Scientist: The target is a bacterial hotdog fold thioesterase, with this sequence: MELPQDEKIIAKSFEESSKGTAVENLGITIEAVDSEQIVLKMPITDKARQPYGLLHGGISMVLAETAASFHACWGIDLAKVYPVGIEINGSHVRSATEGMVRAKGTVIRRTRSIIVHQVDIILEETGQLLSTARVTNFYKKVEKEEG

The starting minibinder is: SEEEAAEHRRRLERLEALTIQLARRFSQGKNPEAAGMIERFGRGVIDVDPGRSLEDFAEALADIIIVQVEQRGVTDITEAEIRRIAGQALREVQ

Structure prediction before any mutation:
């Protein structure tokens, strides 16, 4: 069982890094995180809708990539390496017009060079899957000069 | 500097050659669909980290292939074979 203090520190880091970005503007918040998963929430507001009033599939992919890229930082010394998204593959399987969506990201595979997440976008009110994505992040070394 | 620019160009050419060699080995084997994946991921890695050594780049591509093969349920090639093929492609480019 992970300690509540660690979750609170990580959640605060998410909120601080999200300020002034599209993540904050869309109302994306973190609900849970541990070594194997992350859960984000986002309300379906007009900012998230496509012109016909449905949750925009592209916004679901923003949510999926945000979940995966943030979780990729778990246990990583960011002074030495950082994750860079190199692929996202998603399928949209149901539409929604209102409510709260949850993005549940789970680690599928972790290697020395990459981490892959499965991220499911779920309508909280019904439990229905709206979209599913696979996100690949590559760990790039922080550039530094050797003498 | 002109020397730094030449070194970067040679490095990029070797990374691209490695990507091509690895993709070719898969395009003519049992897993031709992997060739397109290798090309996309190879370009992606080169774009974000062009300074990576050939050895690290080959390892990253092998990792990506292994994961994608597992996710697609492909069973007619093993992780060991993928790493062996990546090693062969690496030696060909060096």
């Amino acid at each position: 069982m992970e300690l509540p203090q660690d979750e609170k520190i990580i959640a605060k880091s998410f909120e601080e890094s999200s300020k002034g970005t599209a993540v904050e503007n869309l109302g994306i918040t973190i609900e849970a995180v541990d070594s194997e998963q992350i859960v984000l929430k986002m309300p379906i507001t007009d900012k998230a809708r496509q012109p016909y009033g449905l949750l925009h599939g592209g916004i679901s992919m923003v949510l999926a990539e945000t979940a995966a890229s943030f979780h990729a930082c778990w246990g990583i010394d960011l002074a030495k390496v950082y994750p860079v998204g190199i692929e996202i593959n998603g399928s949209h399987v149901r539409s929604a017009t209102e409510g709260m969506v949850r993005a549940k990201g789970t680690v599928i595979r972790r290697t020395r060079s990459i981490i892959v997440h499965q991220v499911d976008i779920i309508l909280e009110e019904t439990g229905q899957l709206l979209s599913t994505a696979r996100v690949t992040n590559f760990y790039k070394k922080v550039e530094k000069e050797e003498g | 500097s002109e020397e730094e620019a030449a070194e970067h160009r040679r490095r990029l050419e070797r990374l691209e050659a490695l990507t091509i060699q690895l993709a070719r080995r898969f395009s003519q084997g049992k897993n031709p669909e992997a060739a397109g994946m290798i090309e996309r991921f190879g370009r992606g890695v080169i774009d974000v980290d062009p300074g990576r050594s050939l050895e690290d780049f080959a390892e990253a591509l092998a990792d990506i292939i292994i994961v994608q093969v597992e996710q697609r349920g492909v069973t007619d090639i093993t992780e060991a074979e993928i790493r062996r093929i990546a090693g062969q492609a690496l030696r060909e480019v060096q």

Colleague: All the structures and binding changes we discuss are computed predictions, not measurements.

Scientist: What does D63N do, in the binder's helix 3?

Colleague: Asp63 has no assignable contacts, because the starting design cannot be placed reliably on the target. Predicted binding is weaker with asparagine, so the start remains the running best. The mutant's placement is also uncertain, leaving no structural explanation.

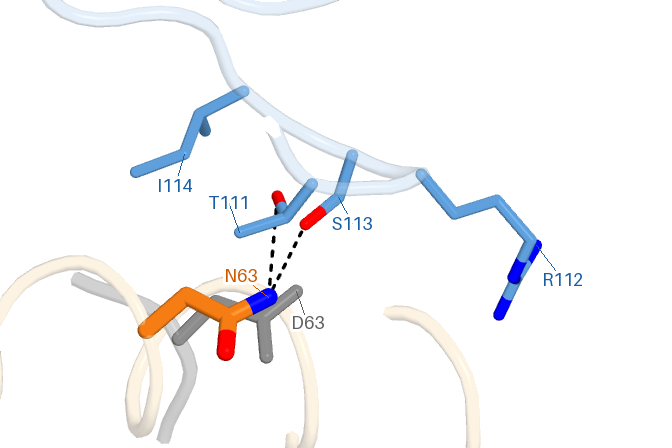
D63N near target Thr111, Arg112, Ser113 and Ile114, with the old side chain gray, the new one orange and target residues blue. The close-ups each come from a single predicted structure, whose polar contacts are dashed; the discussion ignores those that don't recur across predictions.

Scientist: And G44A, in helix 2?

Colleague: Gly44's partners are likewise unknown. The mutation is predicted to strengthen binding and is carried forward. The binder now takes a defined position, with Ala44 against target Ile86. The added methyl probably offers a small hydrophobic contact and steadies the helix.

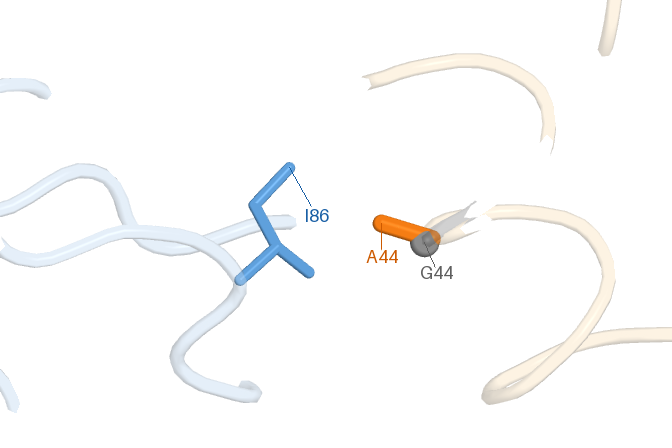
G44A beside target Ile86.

Scientist: What about Q71A, in helix 3?

Colleague: Gln71 grazes target Ile108, Val116 and Arg134. Alanine is predicted to be tolerated, without a gain, so glutamine stays. Ala71 rests against target Arg134. Elsewhere, binder Asp63 gains contact with target Ile114 but loses its hydrogen bonding to Ser113, among other shifts that may cancel out.

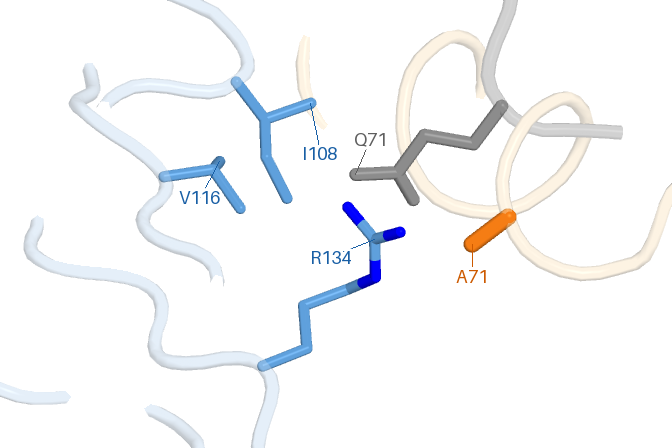
Q71A with target Ile108, Val116 and Arg134.

Scientist: How does V67D fare, on the same helix?

Colleague: Val67 lies against target Arg109 and Ile114. Aspartate is predicted to boost binding and joins the running best. Asp67 forms salt bridges with target Arg109 and Arg134 and touches Val116, although binder Ala44 leaves target Ile86. A carboxylate probably suits this spot because it can pair with the positive arginines, which valine cannot.

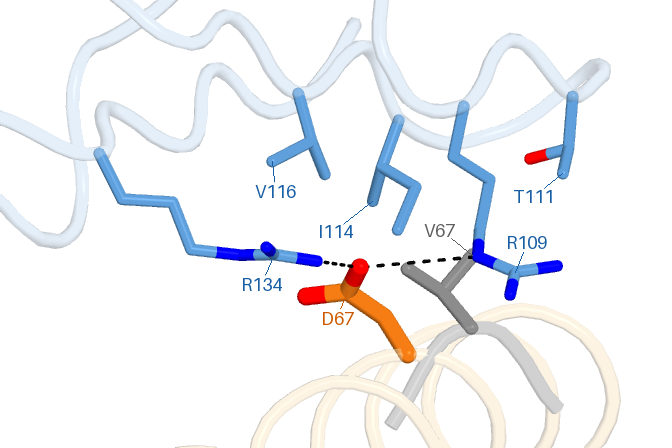
V67D among target Arg109, Ile114, Val116 and Arg134.

Scientist: What happens with V48Y, in helix 2?

Colleague: Val48 nestles against target Val84, Phe138 and Lys140, with a backbone hydrogen bond to that lysine. The mutant underperforms the running best in silico. Tyr48 keeps the hydrogen bond but trades packing against Lys140 for target Ile86. Despite some new contacts elsewhere, binder Asp67 loses its salt bridge to target Arg109, suggesting that the bulky ring shifts the interface.

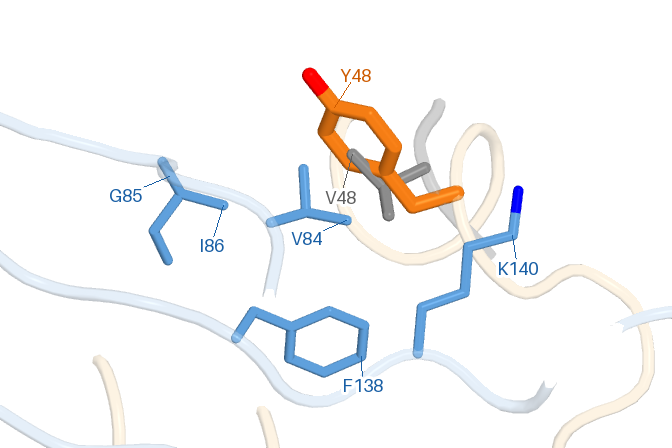
V48Y with target Val84, Ile86, Phe138 and Lys140.

Scientist: And E59W, in helix 3?

Colleague: Glu59 makes a salt bridge with target Arg112. Tryptophan is predicted to weaken binding and is dropped. Its ring lies against the arginine, which apparently does not make up for the charge pair in this design. Binder Asp49 also comes near target Glu143, a like charge.

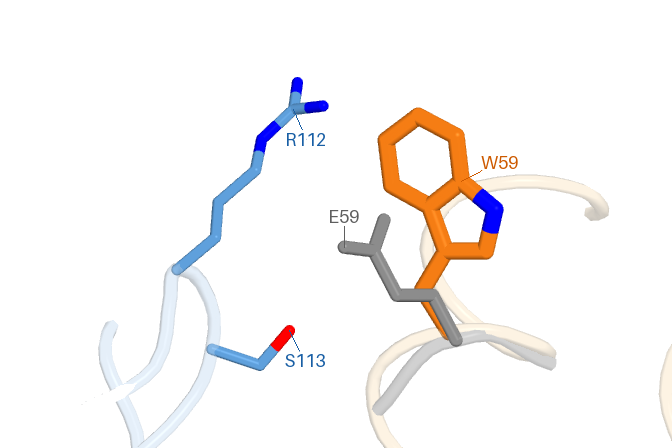
E59W beside target Arg112 and Ser113.

Scientist: What does V48Q do?

Colleague: Val48 still contacts target Val84, Phe138 and Lys140. Predicted binding is weaker, so valine stays. Gln48 retains the backbone hydrogen bond and the Val84 contact but loses the other packing. Together with the tyrosine result, this suggests a preference for a compact hydrophobic side chain.

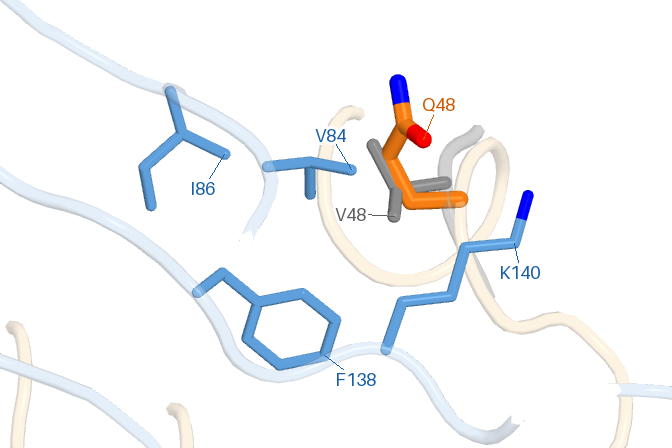
V48Q with target Val84, Ile86, Phe138 and Lys140.

Scientist: How about D49Y, in the loop after helix 2?

Colleague: Asp49 sits against target Phe138 and Lys140. This mutation is predicted to be severely damaging and is discarded. The binder no longer has a reliable placement, so the cause is uncertain, but a large ring may not fit where the loop meets the target.

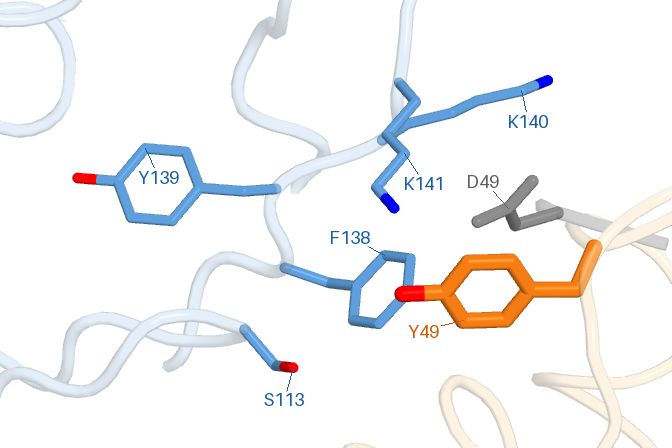
D49Y near target Phe138, Tyr139, Lys140 and Lys141.

Scientist: What comes of E59Y?

Colleague: Glu59 is paired with target Arg112. Tyrosine is predicted to diminish binding, leaving the running best unchanged. Tyr59 finds no lasting partner. Binder Ile64 reaches target Ile86, and binder Arg72 pairs with target Glu87, but these gains seem not to offset the lost salt bridge here.

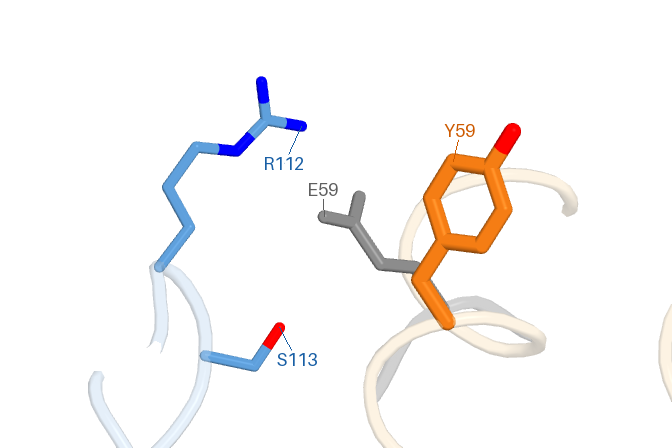
E59Y beside target Arg112 and Ser113.

Scientist: And D56L, earlier in helix 3?

Colleague: Asp56 also forms a salt bridge with target Arg112. Predicted binding is far weaker with leucine, so aspartate is retained. No dependable bound arrangement emerges. The acid plausibly helps anchor this end of the helix to a positively charged part of the target.

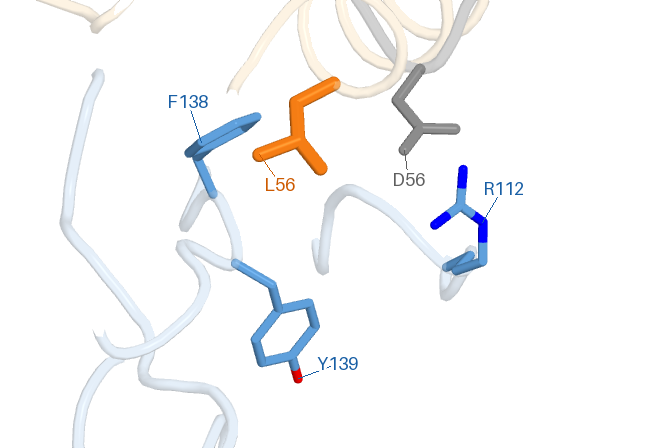
D56L overlaid on the earlier design's pose, with target Arg112, Phe138 and Tyr139.

Scientist: What about M37S, in helix 2?

Colleague: Met37 has no consistent contact with the target. The mutant outperforms the running best in silico and replaces it. Ser37 has no stable partner either, but binder Phe41 now meets target Thr136, and binder Ala44 returns to target Ile86. Packing is lost between binder Val48 and target Lys140, and between binder Asp67 and target Val116. The benefit is presumably indirect, perhaps through how helix 2 settles.

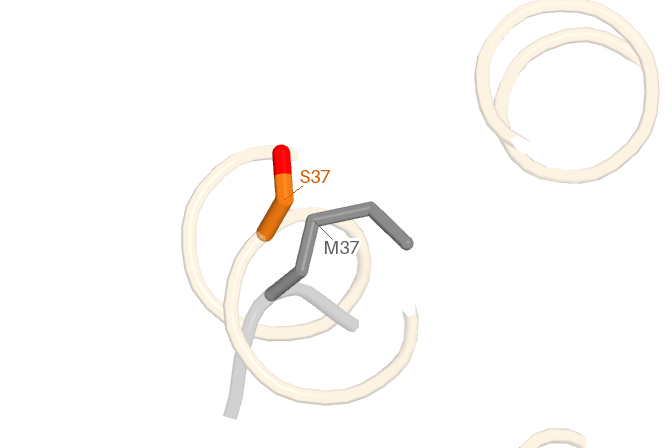
M37S, with no target residue close enough to draw.

Scientist: How does D49Y behave with Ser37 in place?

Colleague: Asp49 again touches target Phe138 and Lys140. Tyrosine is predicted to weaken binding sharply and is left out. Once more the binder cannot be positioned with confidence, which supports the idea that this loop accommodates the ring poorly.

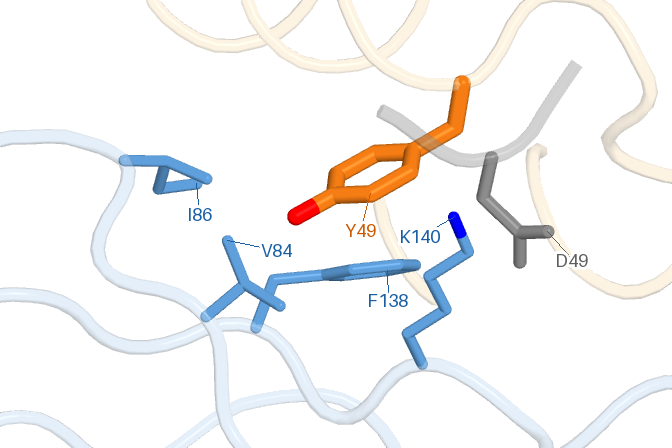
D49Y with target Val84, Ile86, Phe138 and Lys140.

Scientist: What if V48N, D63H and I66E come together?

Colleague: Val48 contacts target Val84 and Phe138 and keeps its backbone bond to Lys140. In helix 3, Asp63 hydrogen-bonds to target Thr111 and Ser113 and touches Ile114, while binder Ile66 only brushes target Arg109. The combination is predicted to diminish binding greatly and is rejected. It has no trustworthy placement. Lost hydrophobic packing or broken hydrogen bonds could contribute, but no single mutation can be blamed.

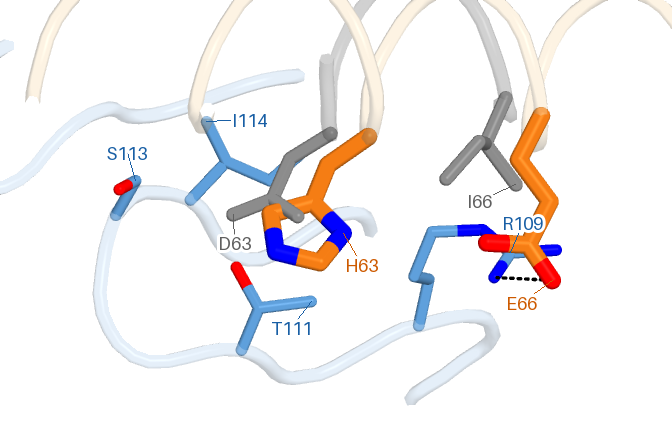
D63H and I66E with target Arg109, Thr111, Ser113 and Ile114.

Scientist: And E59Y on the current running best?

Colleague: Glu59 still pairs with target Arg112. This time predicted binding is about the same, and glutamate stays. Tyr59 just skims target Ser113. Binder Asp63 gains packing against that serine and a hydrogen bond to its backbone, while binder Arg52 loses one to the backbone of target Tyr139. The cost of replacing Glu59 apparently depends on the surrounding design.

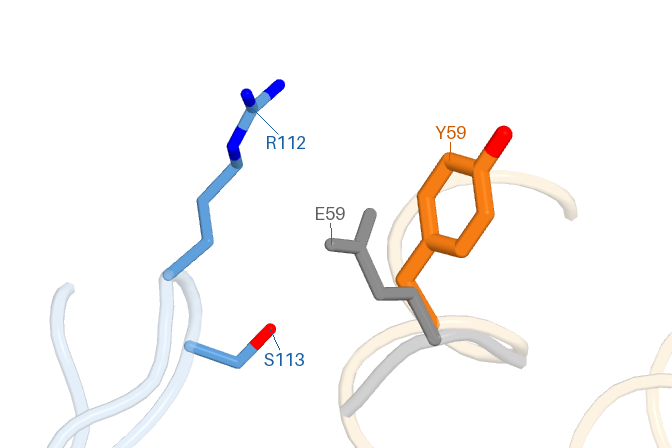
E59Y near target Arg112 and Ser113.

Scientist: What does Q71A do in this setting?

Colleague: Gln71 now leans on target Arg134. Alanine is again predicted to be tolerated, with no advantage, and is not adopted. Ala71 scarcely reaches the arginine, so this contact probably contributes little.

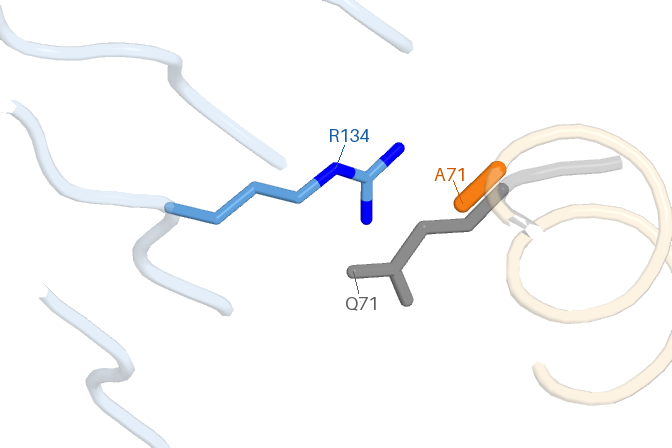
Q71A beside target Arg134.

Scientist: How about E16L, I66V and V74I together?

Colleague: Glu16 in helix 1 and Val74 in a loop have no persistent target contacts, and Ile66 lightly touches target Arg109. The combination is predicted to be advantageous and becomes the running best. Leu16 and Ile74 remain without steady partners, and Val66 still only grazes the arginine. Binder Asp63 gains packing and a backbone hydrogen bond at target Ser113, while binder Arg52 loses its bond to target Tyr139. The same shifts accompany E59Y without a gain, so the contacts do not explain this result, and no one mutation earns the credit.

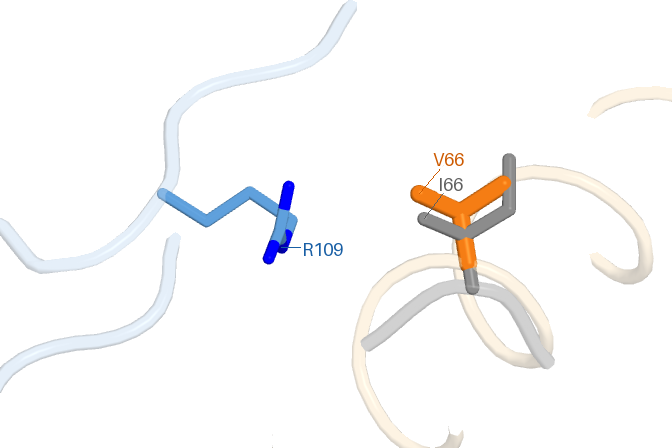
I66V beside target Arg109.

Scientist: Which design is best overall?

Colleague: The one carrying E16L, M37S, G44A, I66V, V67D and V74I. Its predicted binding is far stronger than the start's, and its interface is modelled with confidence. Its sequence is: SEEEAAEHRRRLERLLALTIQLARRFSQGKNPEAAGSIERFGRAVIDVDPGRSLEDFAEALADIIVDQVEQRGITDITEAEIRRIAGQALREVQ

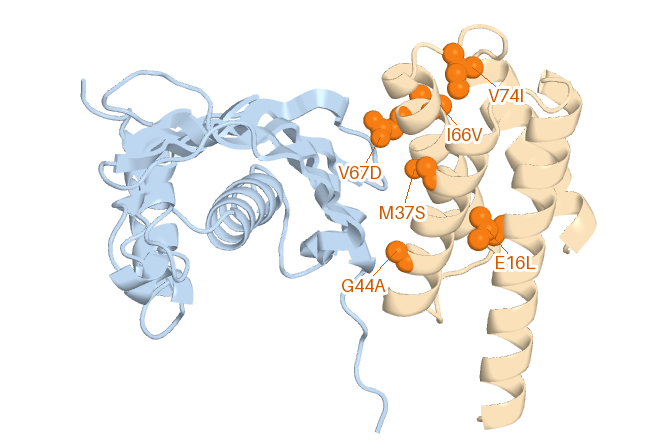
The whole final complex, with the target pale blue, the binder pale orange and side chains that differ from the start as orange spheres.

Scientist: So what does this target want from a binder?

Colleague: The predictions favor hydrophobic side chains on helix 2, facing the target's strands. Binder Phe41, Ala44, Val45 and Val48 together cover target Val84, Ile86, Thr136 and Phe138. Alanine is preferred to glycine at 44, and compact valine to tyrosine or glutamine at 48. In the following loop, Asp49 fits against target Phe138 and Lys140, despite the target's nearby Glu143.

They also favor acidic side chains along helix 3. In the final model, binder Asp56 pairs with target Lys141, Glu59 with target Arg112, Asp67 with target Arg109 and Arg134, and Glu70 with target Arg109. Binder Asp63 adds hydrogen bonds to target Thr111 and Ser113.

The predictions argue most strongly against tyrosine at binder position 49, leucine at 56, and the combination of V48N, D63H and I66E. Aromatic residues at 59 are neutral at best, while position 71 accepts alanine. Positions outside the interface deserve attention too, since serine at 37 improves predicted binding without a steady contact of its own.